User: The target is a DksA C4-type domain-containing protein from unclassified Oleiphilus.

Target sequence: MSETLDTSRFELLKKQIVQRAVLLLVLINENARTSEADAKTNMFVVDESEAEGLVIAKSERELTSLVRALVWLESTSAGMCANCSEPIKNLSLEKAIDDRLCERCVKHGG

Starting binder: SREEEEAERLRREIEELLEELEELIRELRDANPKRRPSRREFYAIIIIYVIRFVIEASEDLADNPTLLRKLIEFLPNQIRRLRRYLRRRRRQ

Computed backbone of the complex, before any changes:
Amino acid sequence: MSETLDTSRFELLKKQIVQRAVLLLVLINENARTSEADAKTNMFVVDESEAEGLVIAKSERELTSLVRALVWLESTSAGMCANCSEPIKNLSLEKAIDDRLCERCVKHGG
Amino acid sequence: SREEEEAERLRREIEELLEELEELIRELRDANPKRRPSRREFYAIIIIYVIRFVIEASEDLADNPTLLRKLIEFLPNQIRRLRRYLRRRRRQ
């Protein structure tokens, strides 16, 4: 019974993570296409490949964080604090992609 | 229904593109199996993982033709980038 409720919450979080990751992939593709067009019509002095590289690098970090959260939610450790292994209460999307620590362990780290 | 048939066709096309990307990664690995994956290889692996999750495990997203068409636009660009990288590696 309680396992079904936990499953539903994790499935919602996984769906949200995947939706965000897919939108990020689409954004990366749109930015690459726009950057090529701008390069032909713009007189920018700044290296366009360097600017594109910075956007891609930032997007890769976010995508990596999302995938780490997704893998965690599919693992046997899903929902468990990375430090003390206790269940994280009110697990949010932001918590899953950031530190995966319970409130107590966050306080000890600070 | 017509929308479900379209989504199934798009998923098959995505699967073919993913297989192509996976093959390129295998070629890079076979050339030097002990080498740490490059940033570009790692990124391709992440892309494959996310998109496979969409088409195999995400019920709502796997039936969305608009989303699937965007992935079909995205994947060929990533394949071309990885092929270019592989060609550069082979010249060394």

Advisor: All structures and outcomes here come from predictions, not from measurements.

User: The first trial is V50I+L61V. Binder V50, in helix 2, packs on target A21 and L25, and L61, in helix 3, on V18 and Q19. What happens?

Advisor: The variant is predicted to bind worse, so the starting binder remains the template. It has no reliable pose, leaving the cause open.

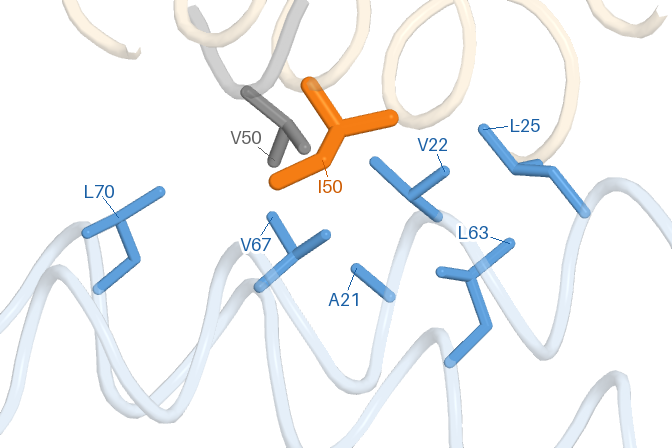
V50I near target A21 and L25, with the old side chain gray, the new one orange and target residues blue. The close-ups each come from a single predicted structure, whose polar contacts are dashed; the text follows the consensus of the predictions, so the two can differ.

User: What about F42Q+Y49S? In helix 2, F42 touches target T64, and Y49 covers V67, L70 and V71.

Advisor: This is computed to be unfavorable. The pose is uncertain, but replacing two aromatics with polar side chains plausibly costs hydrophobic packing.

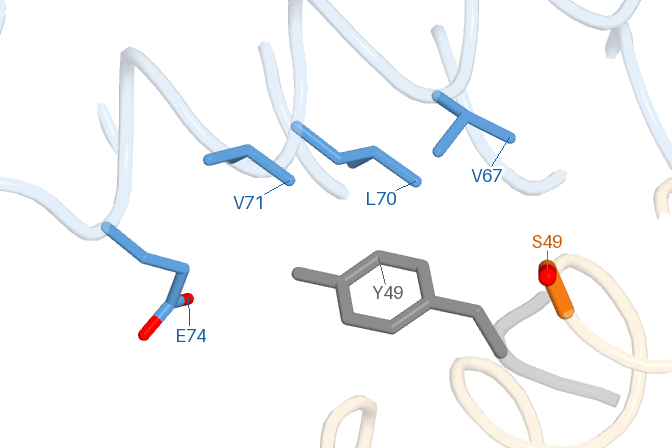
Y49S beside target V67, L70 and V71.

User: And D60K+L67P? Binder D60 forms a salt bridge with target K15, and L67, in helix 4, contacts V22.

Advisor: Predicted binding is worse, without a dependable pose. Lysine could repel target K15, and proline could disrupt the helix.

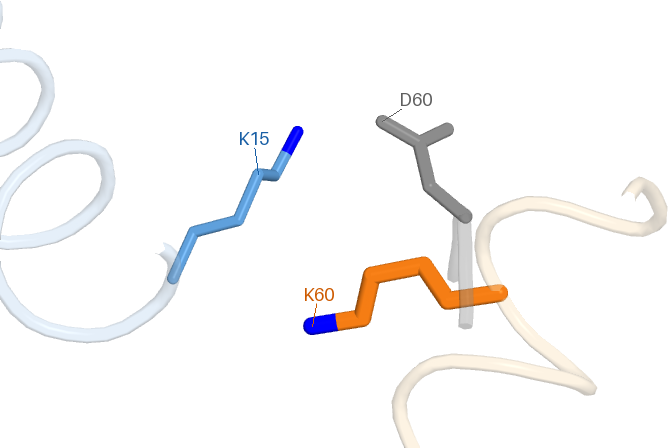
D60K near target K15, with the variant laid onto the template's pose.

User: How does I51G+F74A fare? Both binder residues touch target L25, and F74 also meets N29.

Advisor: It is predicted to bind better and becomes the template. G51 has no steady contact, while A74 keeps L25. Binder I47 gains target L25, L61 gains K15, and K70 gains L23. Less bulk may let the helices settle differently.

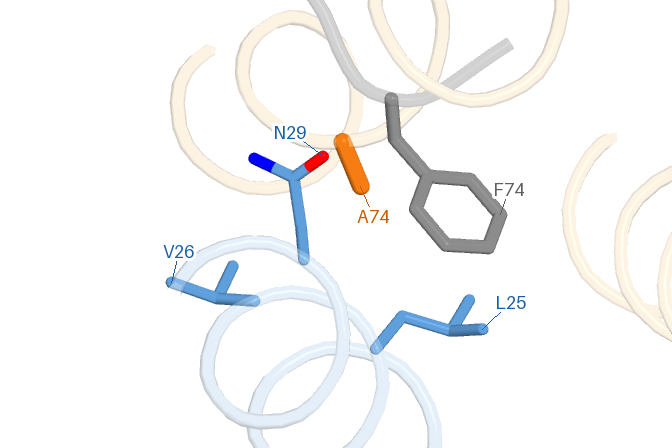
F74A beside target L25, V26 and N29.

User: Next is K70E+L71K, in helix 4. K70 rests on target L23, and L71 grazes V22.

Advisor: The pair is computed to be strongly unfavorable, and no trustworthy pose emerges. Burying the new lysine beside a hydrophobic patch could be costly, as could reversing the charge at 70.

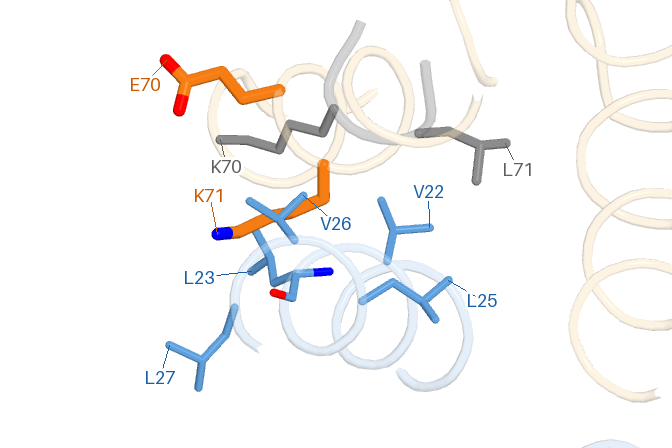
K70E+L71K near target V22 and L23, with the variant laid onto the template's pose.

User: What of L61F+R84E? Binder L61 touches target K15, V18 and Q19, and R84, in helix 4, pairs with E36.

Advisor: This is predicted to bind worse. F61 keeps only V18 and Q19, E84 loses the salt bridge, and binder K70 leaves target L23. Swapping attraction to E36 for a like charge may contribute.

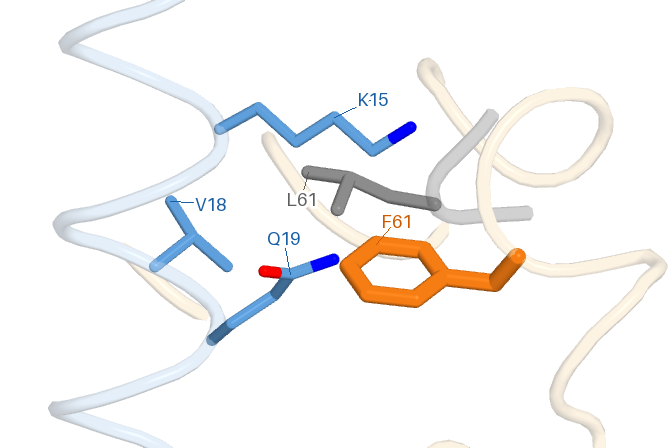
L61F beside target K15, V18 and Q19.

User: And I46L+L61M? I46, in helix 2, contacts target L63, and L61 again has K15, V18 and Q19.

Advisor: Predicted binding is about the same, so the template stays. L46 adds target T64 and V67, while M61 drops Q19. These conservative changes may simply offset each other.

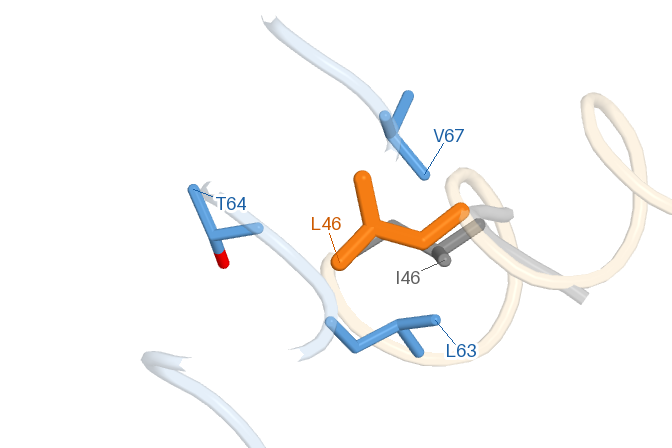
I46L beside target L63, T64 and V67.

User: What does R26E+I46S do? R26, in helix 1, has no steady target contact, and I46 sits against target L63.

Advisor: It is predicted to bind far better and is the new template. S46 touches target V67, while E26 stays off the interface. Binder L61 loses target K15, and R39 loses its E60 salt bridge and nears the like-charged R61. These contacts do not explain the gain, and neither change is tested alone.

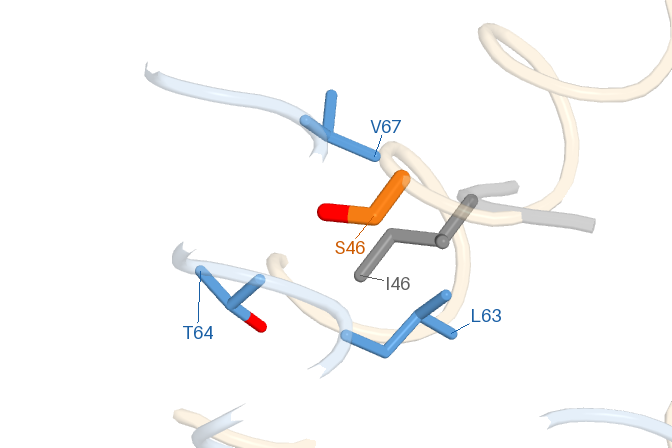
I46S beside target L63, T64 and V67.

User: Then I47V+N77M? Binder I47 touches target L25, and N77, in helix 4, packs on and hydrogen-bonds to N29.

Advisor: The pair is computed to be favorable and is carried forward. V47 keeps L25, while M77 gives up the hydrogen bond but spans N29, A32 and R33. Its flexible, nonpolar chain may suit that stretch of helix, though V47 could also contribute.

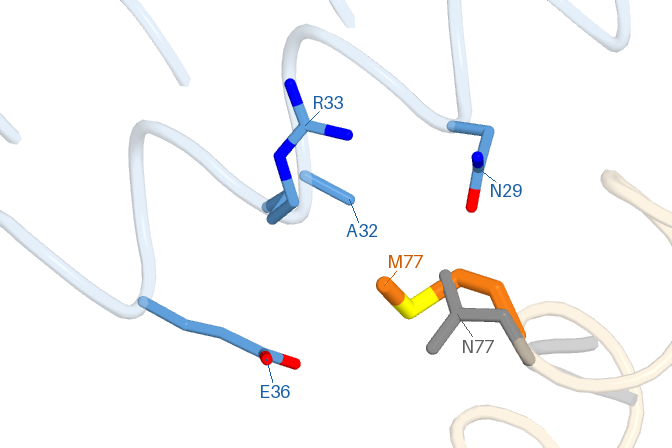
N77M beside target N29, A32 and R33.

User: How about S46T+L61M? Binder S46 contacts target V67, and L61 now touches just V18.

Advisor: Predicted binding is much worse, although T46 adds target L63, M61 adds K15 and Q19, and binder F42 packs on T64. The contacts offer no explanation. M61 appeared earlier in a neutral pair, which casts suspicion on threonine without isolating it.

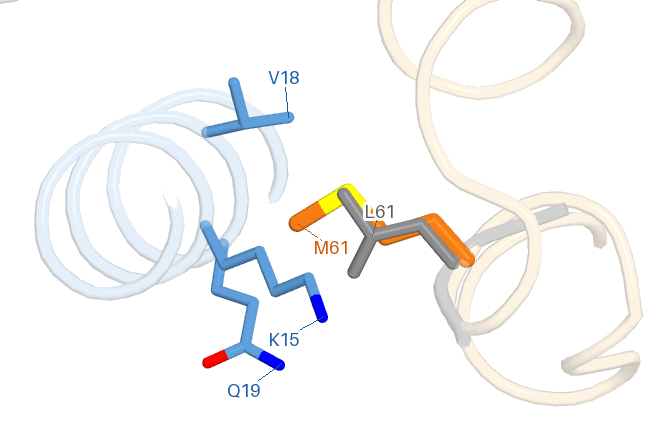
L61M beside target K15, V18 and Q19.

User: And S46Y+Y49V? S46 touches target V67, which Y49 covers along with L70 and V71.

Advisor: This is computed to be highly unfavorable. Y46 reaches T64 and V67, but V49 only brushes V67 and L70. Binder R40 loses its salt bridge with target E60, and M77 leaves A32. The new ring probably cannot replace the coverage lost at 49.

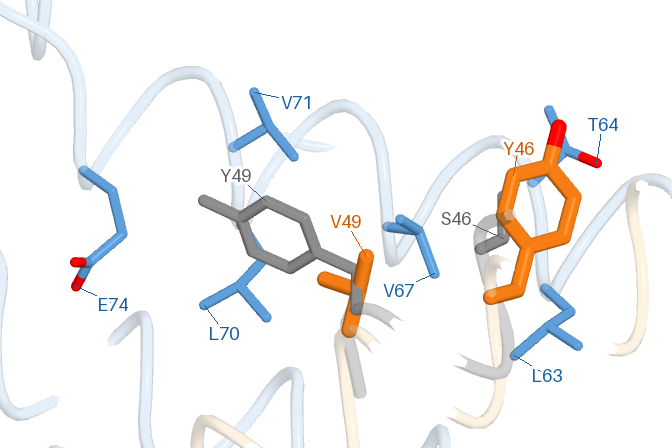
S46Y+Y49V beside target T64, V67, L70 and V71.

User: What about D60Q+M77W? Binder D60 packs and forms a salt bridge with target K15, and M77 spans N29, A32 and R33.

Advisor: The variant is predicted to bind worse. Q60 only hydrogen-bonds to K15, W77 misses A32, and binder R40 loses target E60. Weaker charge pairing or a poorly fitting ring could be responsible.

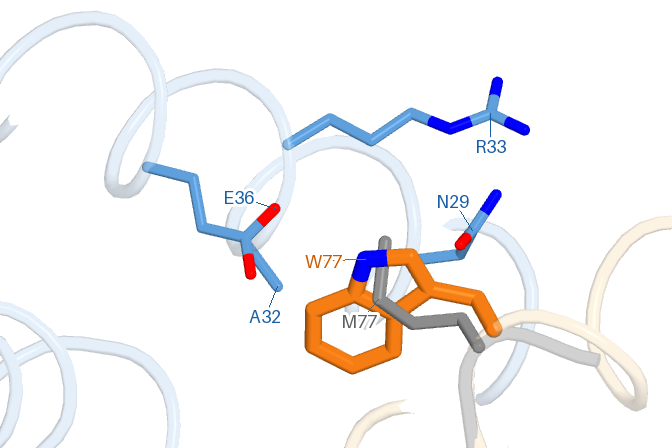
M77W beside target N29, A32 and R33.

User: Next is F53Y+E59P. F53, in helix 2, contacts target K14, V18, L70 and E74, while E59, in helix 3, has no steady partner.

Advisor: Computed binding hardly changes, and the template stands. Y53 loses K14 but adds a hydrogen bond to E74, and P59 stays off the target. Either ring seems able to cover V18 and L70.

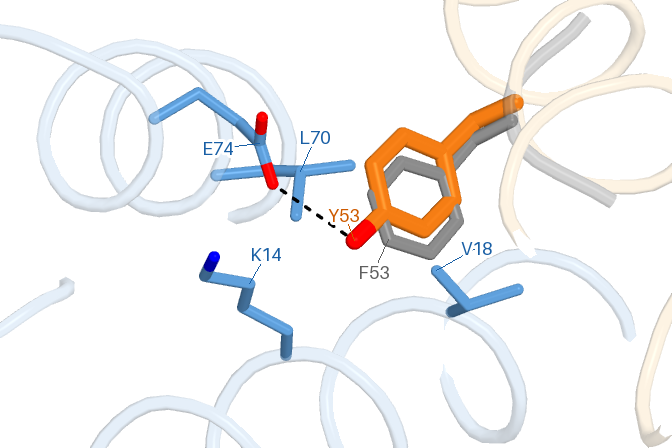
F53Y among target K14, V18, L70 and E74.

User: And Y49T+F53A? Y49 covers target V67, L70 and V71, and F53 covers K14, V18, L70 and E74.

Advisor: This is computed to be unfavorable. T49 keeps only V67, and A53 merely skims V18 and L70. Binder L61 gains target Q19 and K70 gains L23, but the hydrophobic patch is probably left underfilled.

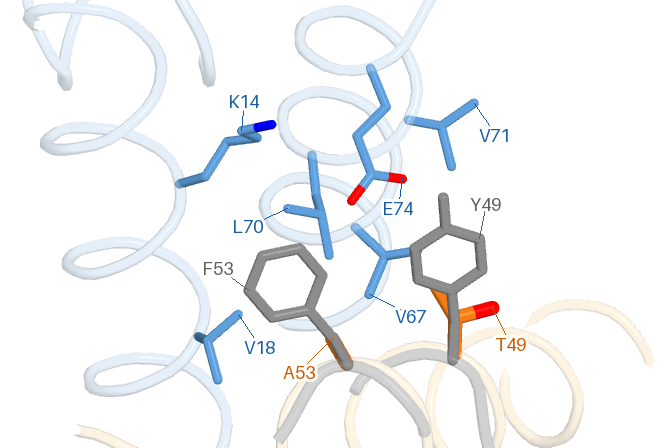
Y49T+F53A near target V18, V67, L70 and V71.

User: What does L21I+R39E do? L21, in helix 1, has no steady contact, and R39, in helix 2, grazes target A57.

Advisor: It is predicted to bind about as well and is not kept. Neither new residue holds a contact, and binder V47 loses target L25. Both changed positions appear peripheral.

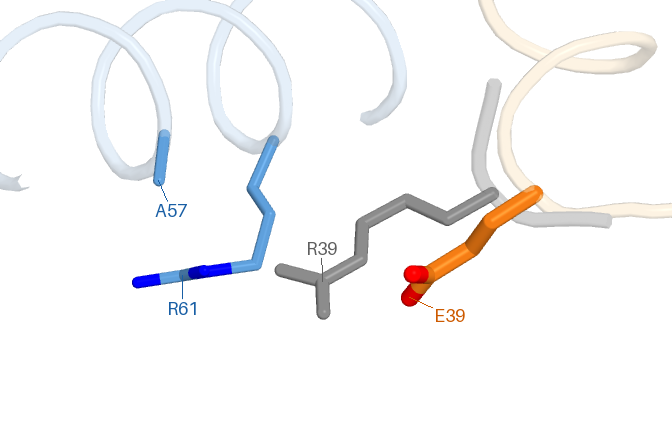
R39E near target A57 and R61.

User: How about F42H+E73N? F42 brushes target T64, and E73, in helix 4, brushes N29.

Advisor: The computed effect is neutral, leaving the template in place. Both contacts stay faint, so the chemistry here probably matters little.

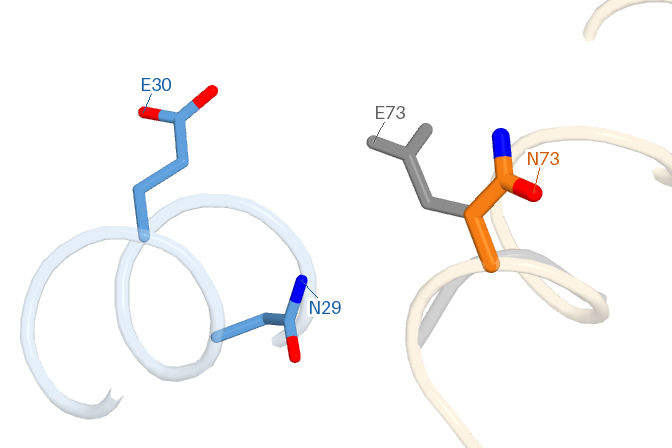
E73N near target N29 and E30.

User: And L61Y+E73H? Binder L61 packs on target V18, and E73 grazes N29.

Advisor: Predicted binding is essentially unchanged, so neither change is kept. Y61 touches V18 and K15 and hydrogen-bonds to the K15 backbone, while H73 hydrogen-bonds to N29. Binder R80 also nears target R33, and that repulsion may offset the new bonds.

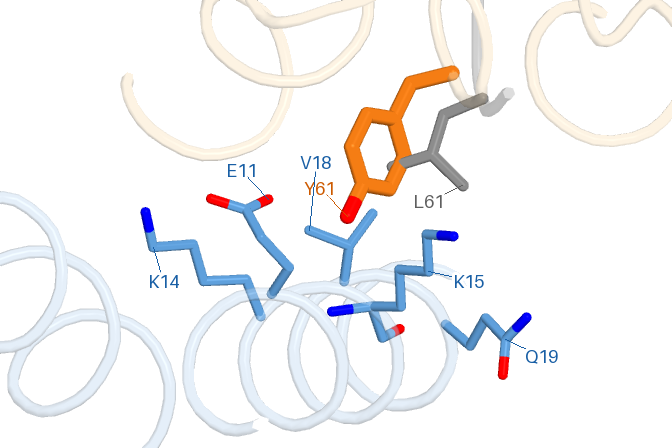
L61Y beside target K15 and V18.

User: Which design is best overall, and what does this target want?

Advisor: The best carries R26E+I46S+I47V+I51G+F74A+N77M. It is predicted to bind far better than the start, with a confidently modelled interface.

Final binder: SREEEEAERLRREIEELLEELEELIEELRDANPKRRPSRREFYAISVIYVGRFVIEASEDLADNPTLLRKLIEALPMQIRRLRRYLRRRRRQ

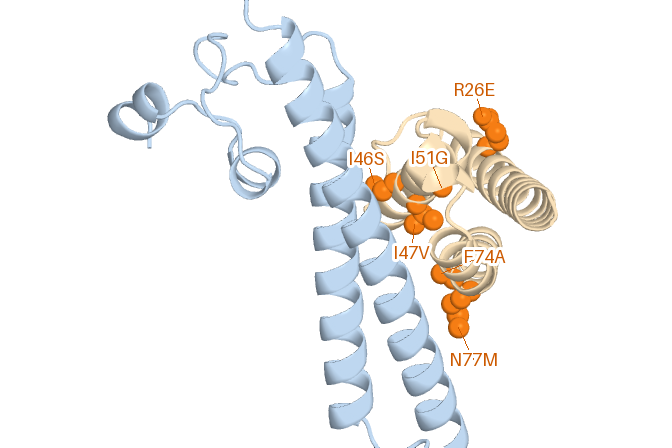
The final complex, with the target pale blue, the binder pale orange and side chains that differ from the start as orange spheres.

The predictions favor aromatics at binder 49 and 53, covering target V18, V67, L70 and V71, with either phenylalanine or tyrosine at 53. Binder Y43 packs on target I28 and L63, and L67, K70 and L71 surround V22. The best design has small residues at 46, 47, 51 and 74, and methionine at 77 along target N29, A32 and R33. Its salt bridges join binder D60 to target K15, R40 and R81 to E60, and R84 to E36.

Because the changes come in pairs, individual preferences remain inferences. The predictions argue against shrinking Y49, removing the charge of D60, or reversing that of R84. They also disfavor proline at 67, K70E+L71K, and threonine or tyrosine at 46 in the pairs tried. Extra contacts alone do not reliably improve predicted binding.